User: What surface does the binder cover on this bacterial restriction endonuclease?

Target: MDSLRDKPTPELLVLHATIMEELRARNVLRTANNPTGDLAEYLFCAAFGWVQEANSAKAFDATGDDGTRYQIKARRIHHRNKSRQLSAIRSFDGFDVLAAVLFDEDYQVVRAALIPAEIVHGRSTYIERTNSHKFLLRDAIWNDPGVVDVTNRLRAAEKC

Starting binder: SIEEVKERIRILRRIYRRLVRRLIRAIASGGPEDERIIRRLMKIVRRVLRRLEKELEELMAAKASSSQ

The two are predicted to dock like this:
């Protein structure tokens, strides 16, 4: 933080561009505008050997070796926005498991879970205005017997 | 019948959801032997579900053609 305050604006812009290119070179980022979601997809696929889906029209983000369909969602919690709400879900027929991760402000894994789609559905609220479902990734989700905690598996993948 | 096929699909989807729950537990524990068996069963159930869903689609199309 302090070293950044001393840099002129043009230097900060070059530094930002350099960081983004390095993250792309590492295959961590696929887009320029969603580092939280891109990091989540990278970590889950690295941790479990899933294959990322290239077709953005699909209702899932990755598949396992057996064809199990995973939707990957993330939330970055920081002091100005502590919401646990994940991005909207259109339907529950297009994936088998929600792979969810909470990051802190420094992109460190706080908690992660594999959640069967029917549990996500049963804990979601339909929102008529957007024709979609709202799911809050609250701590109580980890108490559901069908939910599997994978926090340590994702933390291990961070270190690689 | 259409309703009979729908009931079979419902039952198999319930079985599939149970297998998904077992799979993610096996993945988290790192037990490859259990994971392999569960994945094999899931493939079988998925194959049967696809066949039943196609059968349902055909039955519904035939009903629509013959009704009016």

Model: It covers a hydrophobic patch formed by the target's V97, L114, P116 and V148, along with the acidic loop residues D66 and D96. The binder's first helix lies over the patch, and its second runs past D66. All structures and binding effects here are computed, not measured.

User: Should the binder mutation R39S go into affinity maturation?

Model: Yes, it is predicted to boost binding. On the second helix, R39 only rests against the target's D66. Serine keeps that contact and adds a hydrogen bond, which may explain the gain. This design becomes the baseline.

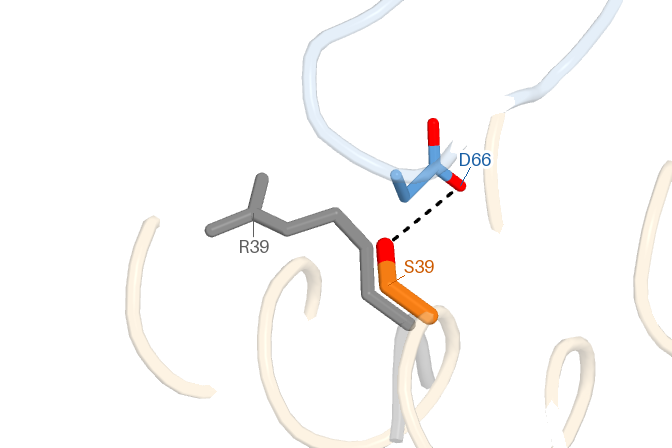
R39S beside the target's D66, with the old side chain gray, the new one orange and target residues blue. Throughout, dashed lines are the polar contacts of just the one model drawn; the text follows the consensus of the predictions, so the two can differ.

User: Does binding get worse or better with L23N?

Model: Most likely neither, by the prediction. On the first helix, leucine's packing against the target's T68 gives way to hydrogen bonds with D66 and T68. The trade appears even, so L23 stays.

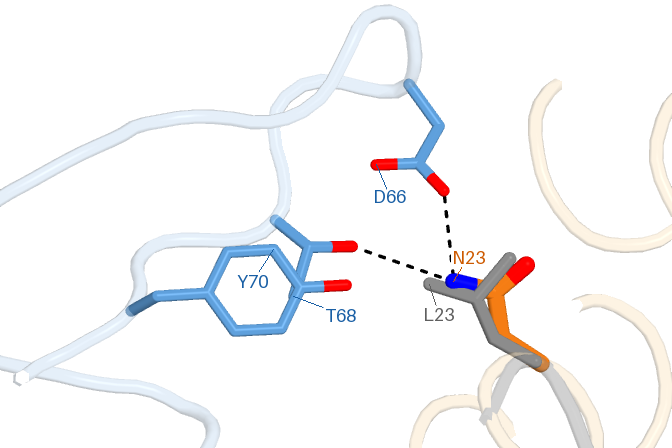
L23N with the target's D66, T68 and Y70.

User: Does Y16K impair binding?

Model: No, predicted binding improves greatly. On the first helix, Y16 touches and hydrogen-bonds to the target's D96, whereas lysine forms a salt bridge with it. The binder's R46 also bridges to D96, giving up its hydrogen bond to the D66 backbone. Charge pairing seems to outweigh having both near the target's positive R69. This is the new baseline.

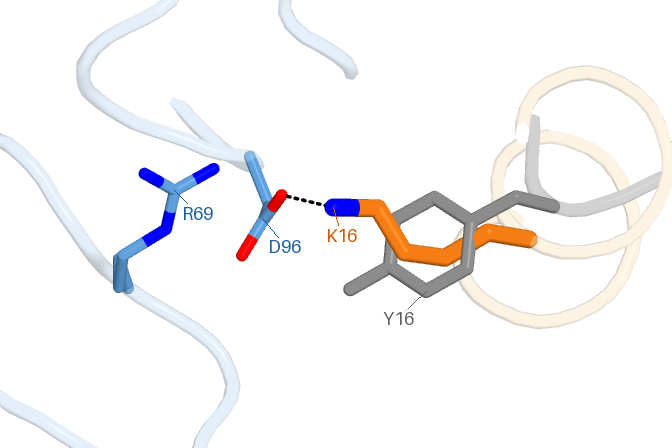
Y16K with the target's R69 and D96.

User: Should L23A and S39A go forward together?

Model: They are optional, as predicted binding is about the same. A23 loses the T68 contact and only grazes D66, while A39 rests on D66 as serine does in this baseline. Elsewhere, the binder's R46 regains its hydrogen bond to the D66 backbone, and R25 loses one to the P145 backbone. The baseline stands.

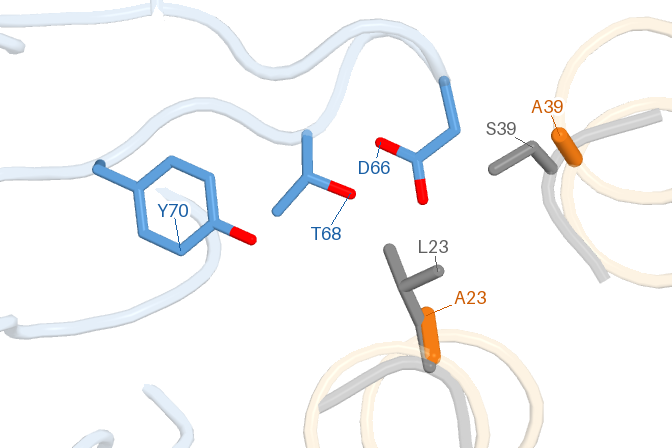
L23A and S39A with the target's D66, T68 and Y70.

User: Is binding worse or better with E7R?

Model: Neither, the prediction suggests. This first-helix position makes no lasting target contact with either charge, so E7 stays.

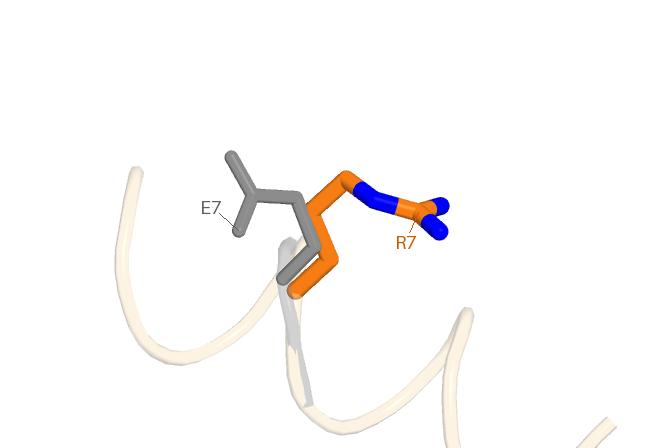
E7R, with no target residue near enough to draw.

User: Does M42K impair binding?

Model: Yes, predicted binding is impaired. M42, on the second helix, just brushes the target's D66 and T68. Lysine forms salt bridges with D66 and D96 and hydrogen-bonds to T68, but the binder's R46 loses its bridge to D96. The positive side chains may be competing for one aspartate. M42 stays.

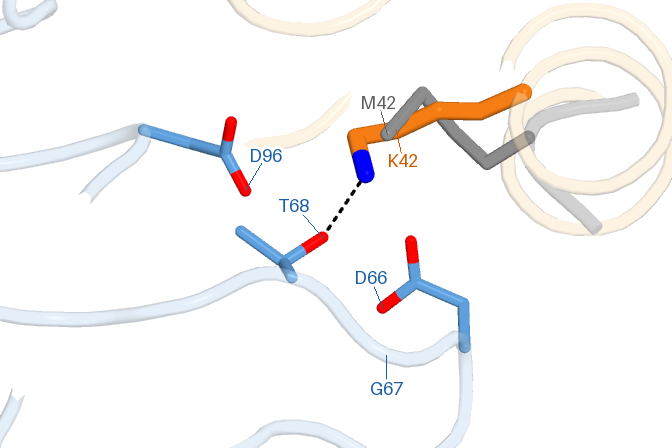
M42K with the target's D66, G67, T68 and D96.

User: Should K16Q with R25Q go into maturation?

Model: No, the pair is predicted to undermine binding. Neutral Q16 loses the D96 salt bridge. Further along the first helix, Q25 loses the hydrogen bond to the target's P145 backbone and only skims P145 and V148. Either loss could matter, and neither mutation is kept.

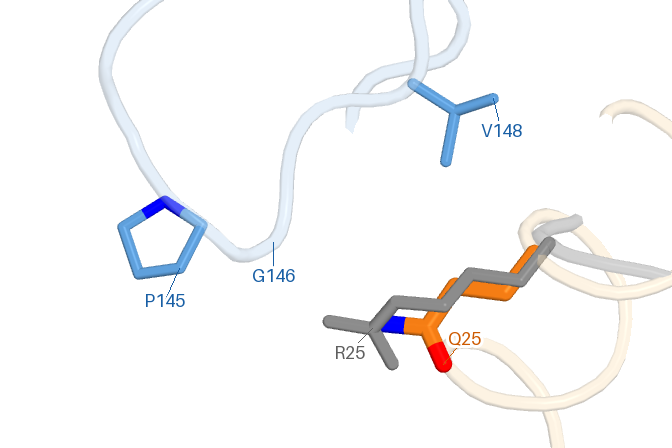
R25Q with the target's P145, G146 and V148.

User: Does binding get worse or better with I27L and R46F?

Model: Better, according to the prediction. On the first helix, L27 keeps isoleucine's contact with the target's F48 and its backbone hydrogen bond to R153. On the second, F46 trades the D96 salt bridge for packing against G67, T68 and D96, removing a positive charge near R69. The binder's S39 regains its hydrogen bond to D66, while R25 loses its bond to P145. The ring's fit is a plausible cause, but neither mutation is tested alone. Both join the baseline.

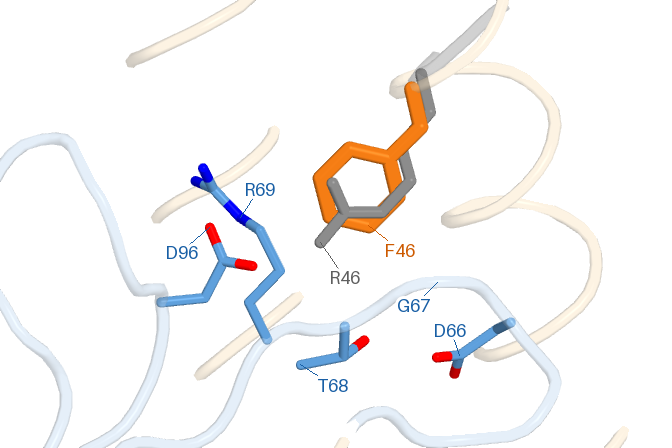
R46F with the target's D66, G67, T68, R69 and D96.

User: Do I24L and K43R impair binding?

Model: Yes, modelled binding weakens. L24 occupies the same hydrophobic patch as isoleucine, and R43 rests on D66 as lysine does. The binder's K16 gains packing on D96, but L23 leaves T68, and L27 loses both F48 and R153. That end of the first helix may sit less snugly. The baseline stands.

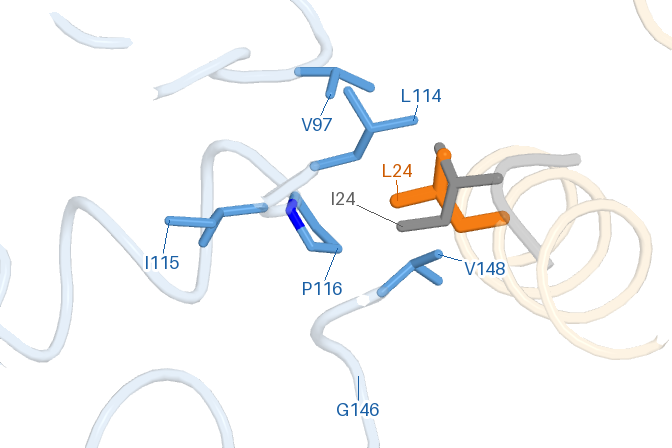
I24L with the target's V97, L114, I115, P116, G146 and V148.

User: Should I24L go forward alone?

Model: No, it also lowers predicted binding. Leucine still touches V97, L114, P116 and V148, so the contacts don't explain the loss. Isoleucine, branching closer to the backbone, may simply fit better.

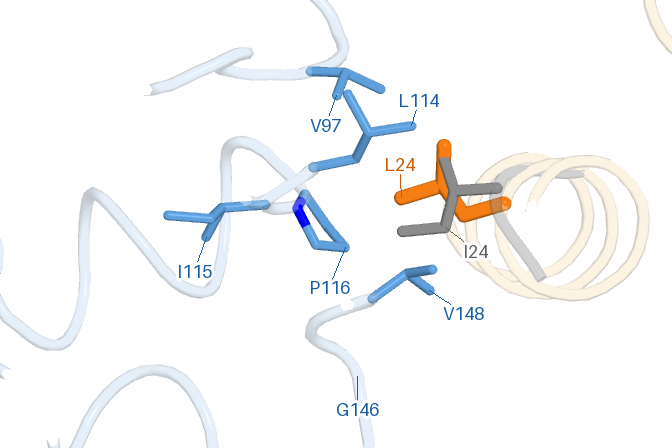
I24L alone, with the target's V97, L114, I115, P116, G146 and V148.

User: Is binding worse or better with I24E?

Model: Far worse in the prediction, which finds no reliable placement for the binder. Burying a carboxylate against the nonpolar patch is probably too costly. I24 stays.

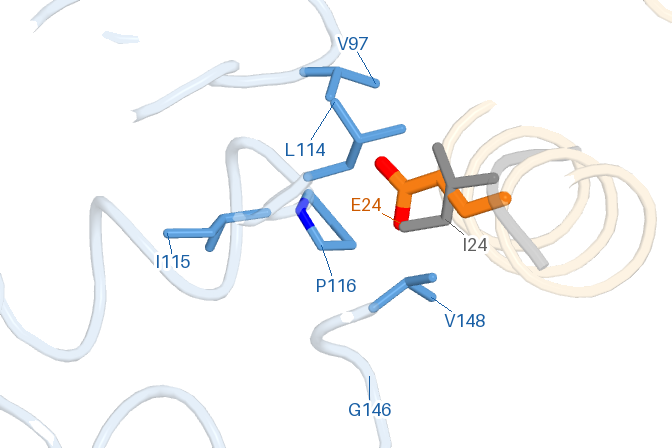
I24E laid onto the earlier design's pose, with the target's V97, L114, I115, P116, G146 and V148.

User: Does V20H with I24L impair binding?

Model: Yes, predicted binding falls sharply, and the binder's position becomes uncertain. V20, a helical turn from I24, lightly touches the target's D96, V97 and P116. Since I24L alone does less harm, the bulkier, polar histidine probably adds to the damage. Neither is kept.

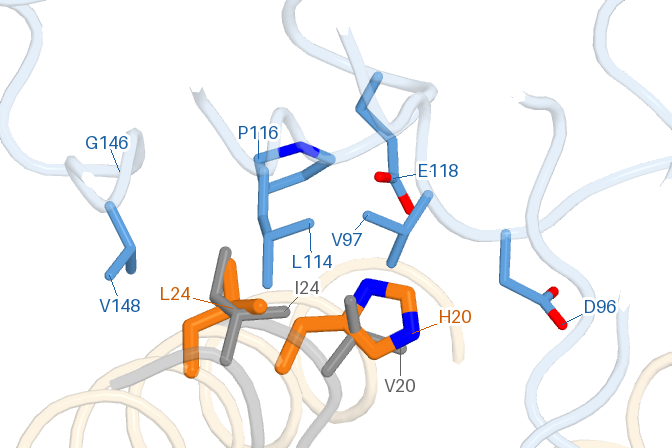
V20H and I24L with the target's D96, V97, L114, P116, E118, G146 and V148.

User: Should V20I go into maturation?

Model: It is optional, with little predicted change. Isoleucine settles more fully against D96, V97 and P116, while the binder's L27 reaches L114 and F46 reaches D66. The extra packing brings no clear benefit, so V20 stays.

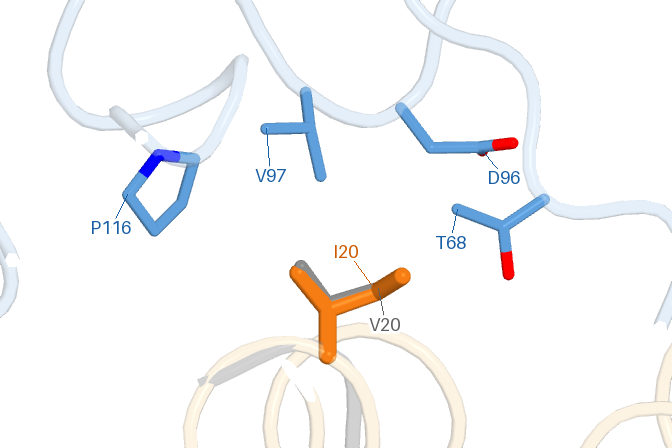
V20I with the target's T68, D96, V97 and P116.

User: Does binding get worse or better with R21A and L27F?

Model: Worse, the model suggests. On the first helix, A21 loses arginine's salt bridge to the target's E118 and its contact with I119. F27 keeps F48 and R153 and adds L114. Elsewhere, the binder's F46 shifts from D96 to D66, K43 reaches D65, and R25 bonds to P145 again. The lost bridge is a likely cause, though the pair isn't separated. The baseline stands.

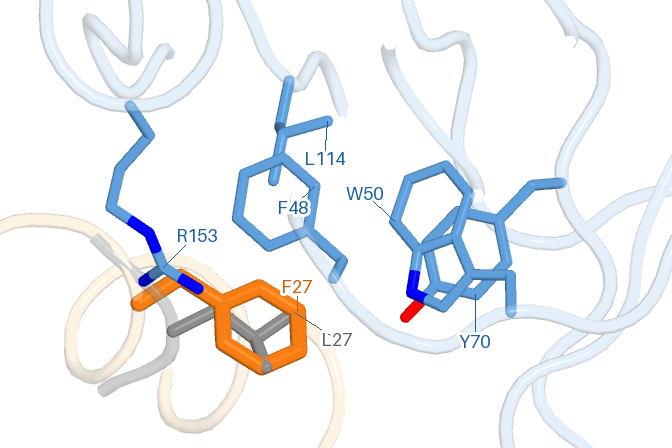
L27F with the target's F48, W50, Y70, L114 and R153.

User: Does K16R impair binding?

Model: Yes, predicted binding drops. Arginine keeps the D96 salt bridge and, like lysine, lies near R69, so the contacts leave this unexplained. Its broader charged group may fit less well. K16 stays.

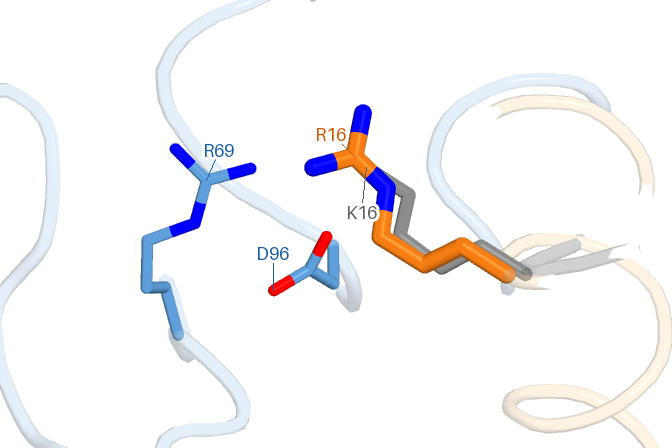
K16R with the target's R69 and D96.

User: Should R13K go forward?

Model: It is optional, since predicted binding is essentially unchanged. Neither side chain steadily contacts the target from this first-helix position, and R13 stays.

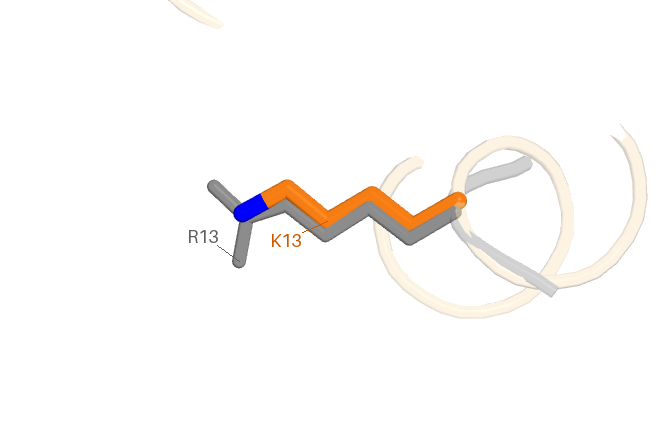
R13K, with no target residue near enough to draw.

User: Is binding worse or better with K16E and M42Y?

Model: Much worse by prediction, with no dependable bound arrangement. Glutamate would face the target's D96 with a like charge in place of the salt bridge, and tyrosine adds bulk where M42 rests on D66. Either could contribute, and neither is kept.

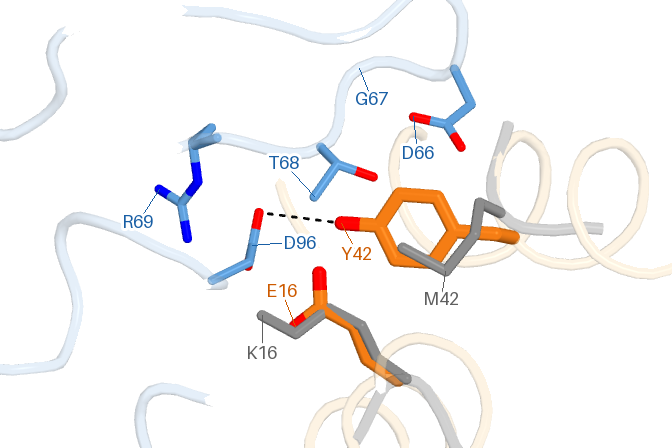
K16E and M42Y with the target's D66, G67, T68, R69 and D96.

User: Does E35K impair binding?

Model: No, predicted binding is left intact. E35, on the second helix, has no lasting target contact, whereas lysine forms a salt bridge with the target's D65. That bridge may be too exposed to water to add much. E35 stays.

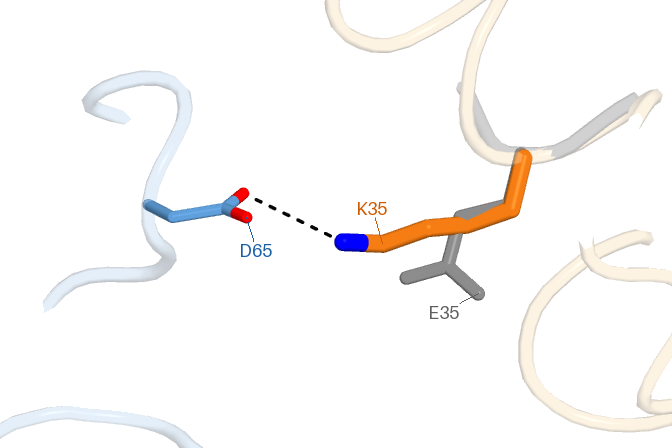
E35K with the target's D65.

User: Which design is best overall?

Model: The one carrying Y16K, I27L, R39S and R46F. It has a confidently modelled interface and is predicted to bind far better than the starting design.

Final binder: SIEEVKERIRILRRIKRRLVRRLIRALASGGPEDERIISRLMKIVFRVLRRLEKELEELMAAKASSSQ

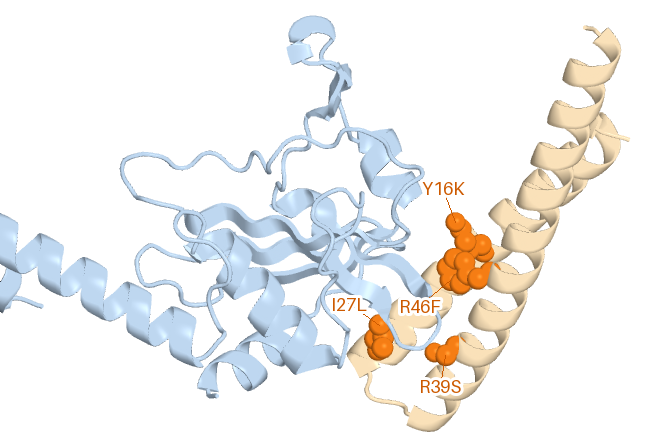
The final complex, with the target pale blue, the binder pale orange and side chains that differ from the start as orange spheres.

User: What does this target want from a binder?

Model: The predictions favor isoleucine at binder position 24, over the target's V97, L114, P116 and V148, with valine or isoleucine beside it at 20. They favor lysine at 16 to pair with D96, where arginine does less well. The best design also keeps R21 against E118, and combines L27 on F48 with F46 over G67, T68 and D96. A small side chain suits position 39 beside D66, while 23 is fairly tolerant.

They argue against leucine and especially glutamate at 24, and against lysine at 42, at least alongside R46. Histidine at 20 and a neutral or negative side chain at 16 also look unfavorable, though these appear only in paired mutations. Extra salt bridges or packing do not by themselves improve predicted binding.